The target is a YpoC-like domain-containing protein from Litchfieldia salsa, possibly just one domain of it. The site is largely helical, with exposed hydrophobic side chains among acidic and basic ones, and the binder is a 112-residue nanobody.

Target sequence: MLEQETKFKIPSDFFHPLFFSCDANHLLKIEPDIKETLKSSPFIFDIAFISSHTDVLKPWEEQSTFFPLLMELWNDEKKELNALFKIRDRKKVKARMIKALGYYVQFLNWSNGQAVRELKNWQTSISNLNNKPINAVERLEFIIVKPDQYHSFIQLSQLFEESVKQYYKKLALRKK

Starting nanobody: EVQLVESGGGLVQAGGSLRLSCVASGIDLSKSWVAWYRQPPGNERDWVATIGSRLTFYADSVKGRFTVSRDNAKNTLYLQMNSLEPEDTATYYCWDPRADIWGQGTLVTVSS

Computed backbone of the complex, before any changes:
Amino acid sequence: MLEQETKFKIPSDFFHPLFFSCDANHLLKIEPDIKETLKSSPFIFDIAFISSHTDVLKPWEEQSTFFPLLMELWNDEKKELNALFKIRDRKKVKARMIKALGYYVQFLNWSNGQAVRELKNWQTSISNLNNKPINAVERLEFIIVKPDQYHSFIQLSQLFEESVKQYYKKLALRKK
Amino acid sequence: EVQLVESGGGLVQAGGSLRLSCVASGIDLSKSWVAWYRQPPGNERDWVATIGSRLTFYADSVKGRFTVSRDNAKNTLYLQMNSLEPEDTATYYCWDPRADIWGQGTLVTVSS
Repeated sequence: MLEQETKFKIPSDFFHPLFFSCDANHLLKIEPDIKETLKSSPFIFDIAFISSHTDVLKPWEEQSTFFPLLMELWNDEKKELNALFKIRDRKKVKARMIKALGYYVQFLNWSNGQAVRELKNWQTSISNLNNKPINAVERLEFIIVKPDQYHSFIQLSQLFEESVKQYYKKLALRKK
Repeated sequence: EVQLVESGGGLVQAGGSLRLSCVASGIDLSKSWVAWYRQPPGNERDWVATIGSRLTFYADSVKGRFTVSRDNAKNTLYLQMNSLEPEDTATYYCWDPRADIWGQGTLVTVSS
């Protein structure tokens, strides 16, 4: 390999009203710091993989490295969201909820050993996952429809907690 | 070399308390995500709790009764176990998933 690609176009399968509008033409960029990359470039590792760039990190193969980073990023968003709900800043709440939801969708797919393959038909993609919270599709639909509502924040918080517990329970099944 | 050494196990009556310690060497616990697991006699390992730099998670079966804490100066992780039940009888292990290092374990026996 003579050169690593660090900038990626958003494929049409990743277009979604909350995450990437259908006219999005900006490039996502991998930064030297992984945590900052996850923060600034949602789904970039998934997009790189789907775009046949196999020399990019695969978080679903390095869960013990990536999941602490996602959990910390979620915790930071949770603190910000708590503050924003107190002052009832619905516009900033929506922006932060979209960011946090992206972290969760990545966590959920990566914990199942796979990339996020698309956001366009996310309902079917998530429905087919073996390890997911009860009623995950319906609960995520509620959040996606009304991301600026406090009940959506509570639901996302519950989904995160449930998936983190499932991840650590699954690790217990590793052979000694 | 990386090592995790558990201690503090013993025999206790139901309703009692114990504090387990996990002393680390070769790894900086302040920068690690470390988990407590337990293996009941004759059963599979079961997850108890996980502690990272700023976050802690508990299995439902121990939430409210067990607390994980860390002393970074001693590079030591603690598991405070209160309101112990016979079902808590197990060998308790601390584990670092990134290094894939298990301790030797410490036996906790809770009598009825």

Every structure and every effect on binding described here is computed, not measured. Numbering runs sequentially along each chain and follows no antibody scheme.

At the outset, the binder's Trp33, Leu55 and Phe57 gather around target Met71, while its Trp47 and Thr50 lie against target Tyr168. This design is our first lead.

## Mutant 1: positions 53 and 54

With serine 53 to arginine and arginine 54 to aspartate, both in CDR2, the binder is predicted to bind more tightly. Ser53 hydrogen-bonds to target Glu72, and Arg54 pairs with target Asp76 but sits near target Lys35 and Lys79. The replacements only graze the target, although binder Trp33 gains a hydrogen bond to Glu72. Relief of charge repulsion may help, but neither change is isolated here. Both are carried forward.

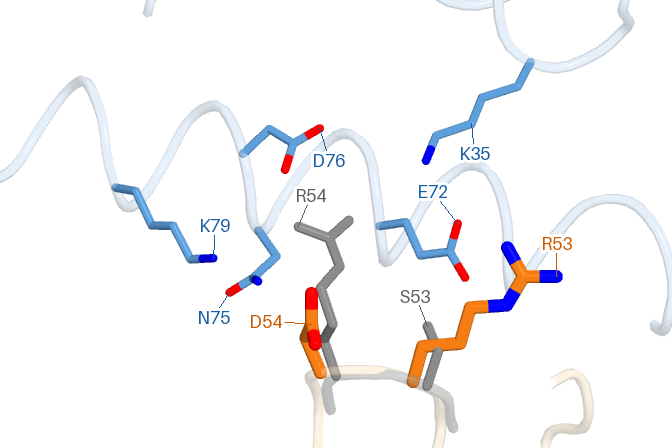
Serine 53 to arginine and arginine 54 to aspartate, with old side chains gray, new ones orange, and target Lys35, Glu72, Asn75, Asp76 and Lys79 blue. Only one of the repeated predictions is pictured each time, with dashes for its possible hydrogen bonds; the text goes by what most predictions agree on, which may be fewer bonds.

## Mutant 2: position 95

For tryptophan 95 to isoleucine, in CDR3, the computed call is worse. The indole rests on target Leu171, whereas isoleucine finds no lasting partner, and binder Pro97 also loses Leu171. The smaller hydrophobe seems to give up packing without replacing it, so the change is dropped.

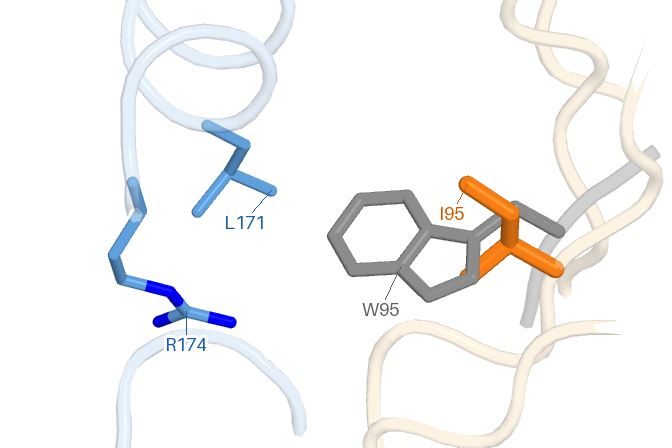
Tryptophan 95 to isoleucine, with target Leu171 and Arg174.

## Mutant 3: position 57

Our calculations indicate that phenylalanine 57 to methionine, in CDR2, disfavors complex formation. Methionine keeps target Val164 but trades target Met71 for Tyr168, and binder Leu55 comes away from target Met71 and Asn75. A rigid ring may fit this surface better than a flexible chain.

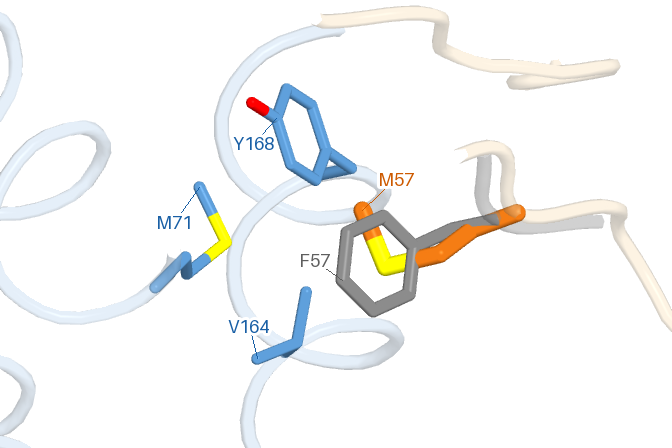
Phenylalanine 57 to methionine, with target Met71, Val164 and Tyr168.

## Mutant 4: position 100

Next is aspartate 100 to phenylalanine, in CDR3, whose predicted binding is on par with the current lead's. Aspartate only brushes target Arg174, and phenylalanine only brushes target Lys176. Contacts shift elsewhere, but the position itself looks peripheral, and Asp100 stays.

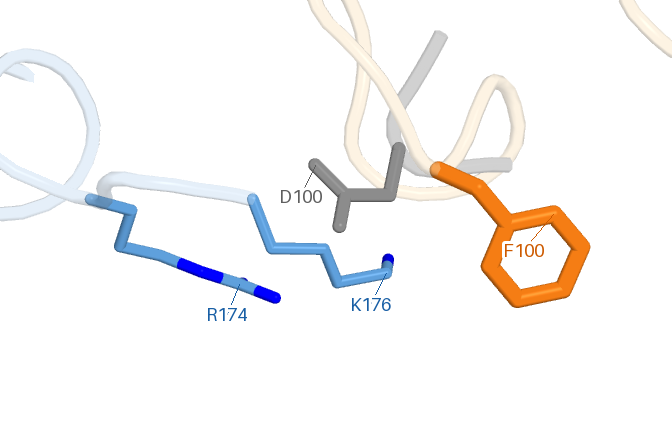
Aspartate 100 to phenylalanine, with target Arg174 and Lys176.

## Mutant 5: positions 50 and 95

With threonine 50 to tyrosine in CDR2 and tryptophan 95 to phenylalanine in CDR3, the binder is predicted to bind far less tightly. The original residues lie against target Tyr168 and Leu171, respectively. The mutant cannot be placed reliably on the target, so there are no new contacts to read. Crowding at position 50 is plausible, but either change could be responsible.

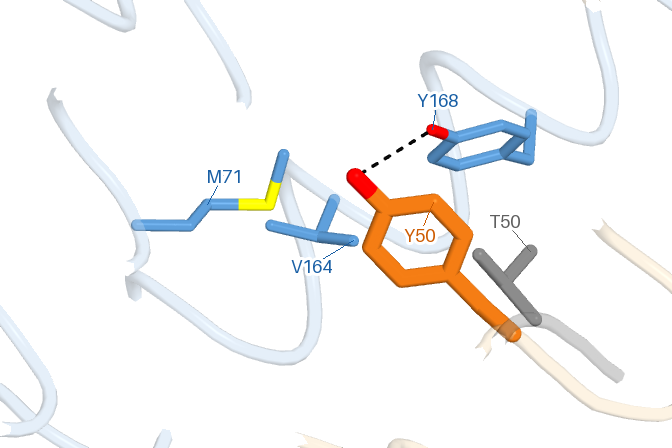
Threonine 50 to tyrosine, with target Met71, Val164 and Tyr168.

## Mutant 6: positions 53 and 54

For arginine 53 to lysine with aspartate 54 to threonine, the computed call is far worse. Lysine skims target Glu72 much as arginine does, and threonine turns a glancing contact with target Asn75 into a hydrogen bond. These contacts do not explain the drop, though removing a negative charge near target Lys79 might contribute.

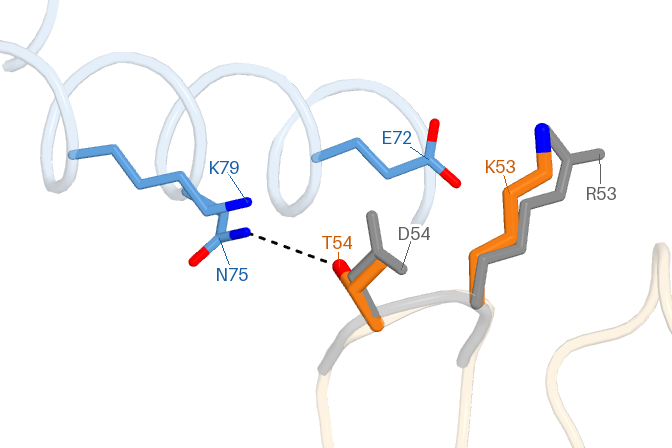
Arginine 53 to lysine and aspartate 54 to threonine, with target Glu72, Asn75 and Lys79.

## Mutant 7: position 95

Our calculations indicate that tryptophan 95 to aspartate favors complex formation. The side chain gives up target Leu171 and forms salt bridges with Arg174 and Lys176 in the target's basic tail. Binder Ala35, Glu44 and Arg45 also settle against target Tyr168, Leu173 and Ala172, respectively, while binder Leu55 and Phe57 leave target Met71.

Isoleucine also removes the indole but offers no charge, so the gain probably reflects electrostatic pairing more than reduced bulk. This mutant becomes the current lead.

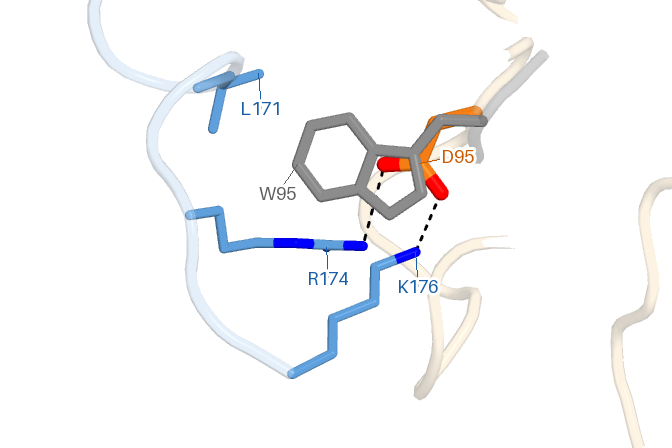
Tryptophan 95 to aspartate, with target Leu171, Arg174 and Lys176.

## Mutant 8: position 55

Here the change is leucine 55 to glutamate, in CDR2, and predicted binding is stronger than the current lead's. Leucine simply leans on target Asn75; glutamate keeps that contact and adds a hydrogen bond to it. Binder Arg53 also closes in on target Glu72. A carboxylate presumably suits the neighboring amide better than a hydrocarbon does, and Glu55 joins the current lead.

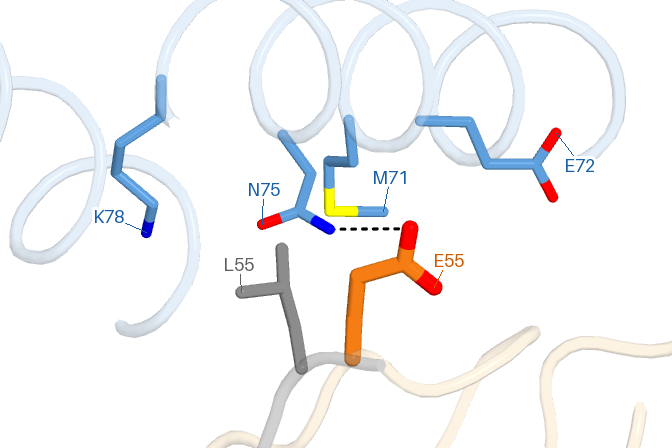
Leucine 55 to glutamate, with target Met71, Glu72, Asn75 and Lys78.

## Mutant 9: position 53

With arginine 53 to serine, a reversion, the binder is predicted to bind far less tightly. By now Arg53 lies along target Glu72 and forms a salt bridge with target Asp76, despite target Lys35 nearby. Serine scarcely reaches Glu72, and binder Trp33 loses its hold on that residue too. This single change isolates the arginine's contribution, which likely depends on both reach and charge.

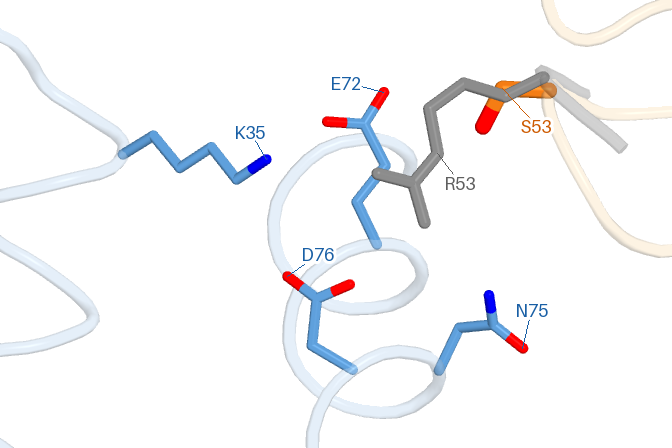
Arginine 53 to serine, with target Lys35, Glu72, Asn75 and Asp76.

## Mutant 10: positions 33 and 50

For tryptophan 33 to tyrosine in CDR1 with threonine 50 to tryptophan in CDR2, the computed call is far worse. The binder docks differently. Trp50 takes over target Pro68 and Met71, previously covered by binder Trp33, and also meets target Phe67 and Tyr168. Binder Tyr33 moves to target Tyr168 and Leu171, leaving the hydrogen bond to target Glu72 behind. Both mutants with a large ring at 50 fare badly, which suggests limited room, but each carries a second change.

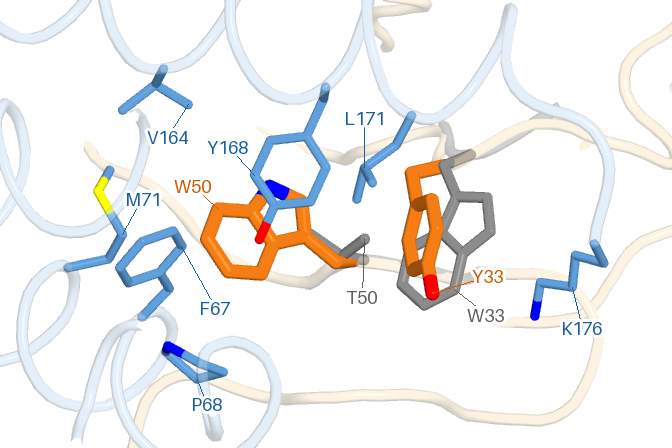
Tryptophan 33 to tyrosine and threonine 50 to tryptophan, with the old binder superposed on the new pose and target Phe67, Pro68, Met71, Tyr168 and Leu171 among the residues drawn.

## Mutant 11: positions 55 and 96

Our calculations indicate that glutamate 55 to asparagine in CDR2, together with aspartate 96 to glutamine in CDR3, strongly disfavors complex formation. Asn55 still touches target Asn75, but its hydrogen bond goes to the backbone of target Met71. Gln96 loses the backbone hydrogen bond that Asp96 makes to target Lys176 and only grazes target Lys175. Binder Trp33 also releases target Glu72. With both loops disturbed, the cost cannot be assigned to either change.

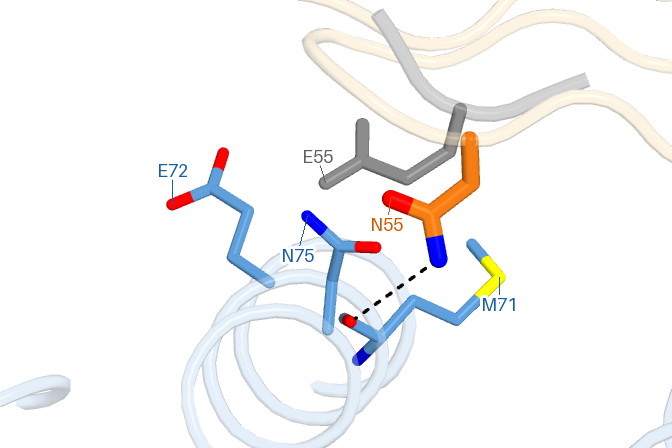
Glutamate 55 to asparagine, with target Met71, Glu72 and Asn75.

## Mutant 12: position 57

This mutant carries phenylalanine 57 to tyrosine, and its predicted binding matches the current lead's. The ring stays on target Val164 and also reaches target Glu161. The hydroxyl seems tolerated without adding anything, so Phe57 is kept.

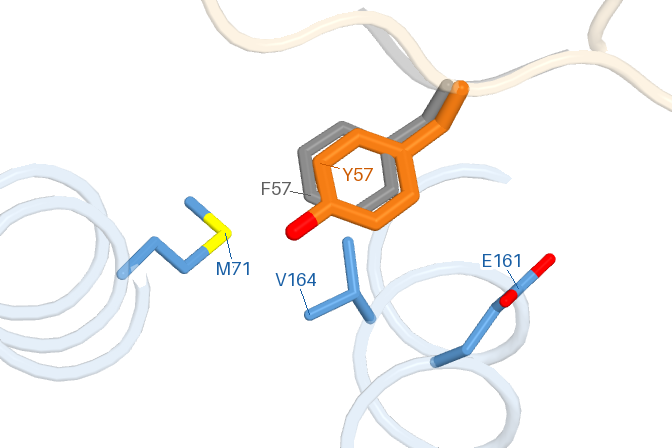
Phenylalanine 57 to tyrosine, with target Met71, Glu161 and Val164.

## Mutant 13: position 100

With aspartate 100 to glycine, the binder is predicted to bind about as tightly. Either residue makes only marginal contact with target Lys176, and gains and losses elsewhere appear to cancel. As with phenylalanine, the side chain here seems to matter little, and the current lead is unchanged.

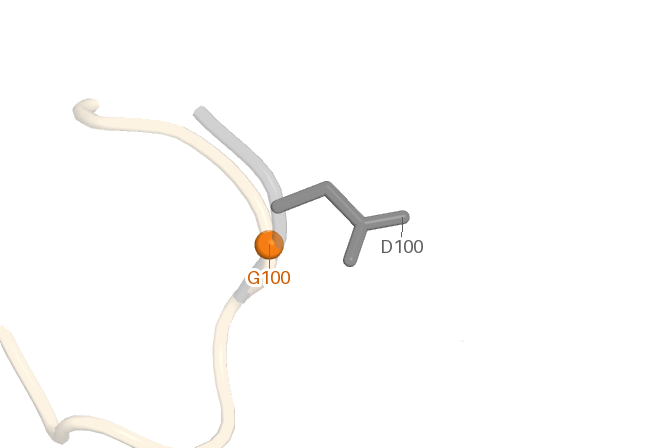
Aspartate 100 to glycine, with no target residue near enough to draw.

## Mutant 14: positions 53 and 101

For arginine 53 to lysine in CDR2 with isoleucine 101 to glutamate in CDR3, the computed call is worse. Lysine keeps neither of arginine's target partners, Glu72 and Asp76, while position 101 remains at the fringe of target Lys176. Binder Trp33 loses Glu72, and binder Asp96 its backbone bond to Lys176. Positive charge alone may not replace the guanidinium group, though Glu101 could share the blame.

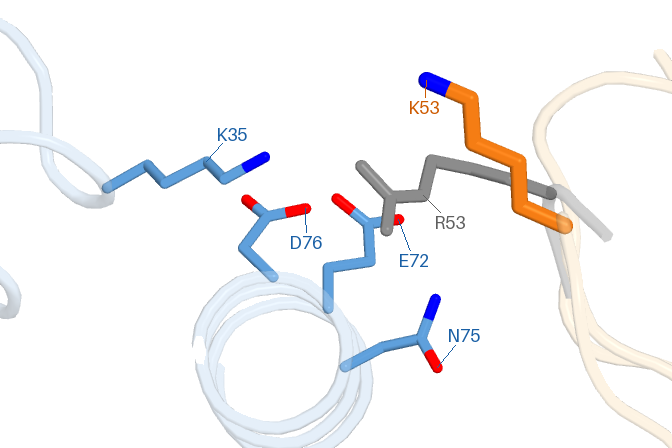
Arginine 53 to lysine, with target Lys35, Glu72, Asn75 and Asp76.

## Mutant 15: position 57

Our calculations indicate that phenylalanine 57 to valine strongly disfavors complex formation. Valine meets target Lys165 in place of Val164. Farther off, the salt bridges from binder Arg53 to target Asp76 and from binder Asp95 to target Lys176 break, and CDR3 picks up target Lys175. Since methionine also falls short while tyrosine is tolerated, an aromatic ring here probably helps seat the whole binder.

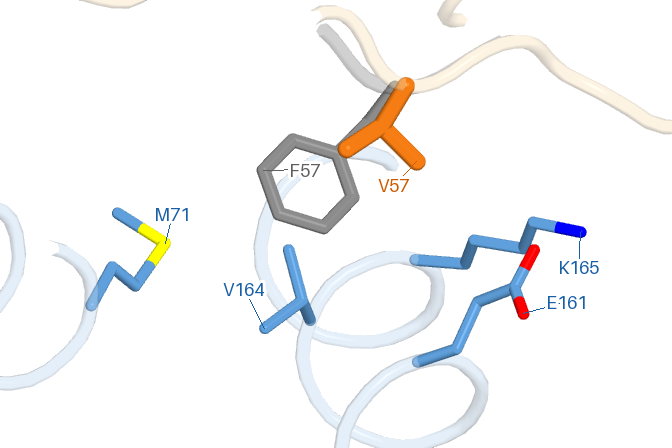
Phenylalanine 57 to valine, with target Met71, Glu161, Val164 and Lys165.

## What this target wants

The best design is mutant 8, which carries serine 53 to arginine, arginine 54 to aspartate, leucine 55 to glutamate and tryptophan 95 to aspartate. Its predicted binding is far better than the starting nanobody's, and its interface is modelled with confidence.

Final sequence: EVQLVESGGGLVQAGGSLRLSCVASGIDLSKSWVAWYRQPPGNERDWVATIGRDETFYADSVKGRFTVSRDNAKNTLYLQMNSLEPEDTATYYCDDPRADIWGQGTLVTVSS

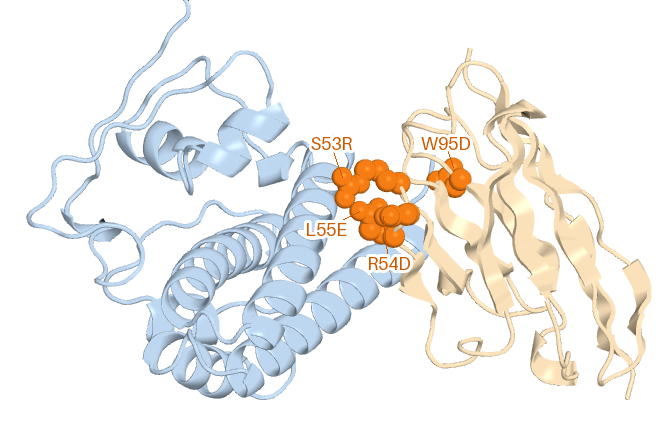
The whole final complex, with the target pale blue, the binder pale orange and the side chains that differ from the start as orange spheres.

The predictions favor an aromatic center flanked by matched charges. In the center, binder Trp33 covers target Pro68 and Met71 and hydrogen-bonds to Glu72, while binder Trp47, never varied, lies across target Lys165, Tyr168 and Lys169. Binder position 57 does best with phenylalanine or tyrosine against target Val164.

On the CDR2 flank, they favor arginine at 53 for target Glu72 and Asp76, and glutamate at 55 for target Asn75. Aspartate at 54 pairs with target Lys79, although it is never tested alone. On the CDR3 flank, they favor aspartate at 95 facing target Arg174 and Lys176, with the backbone of binder Asp96 and Ala99 also holding Lys176. Binder position 100 is permissive.

The predictions argue against serine at 53, methionine or valine at 57, and isoleucine at 95. Lysine at 53 and large aromatics at 50 also look best avoided, though that evidence comes only from paired changes.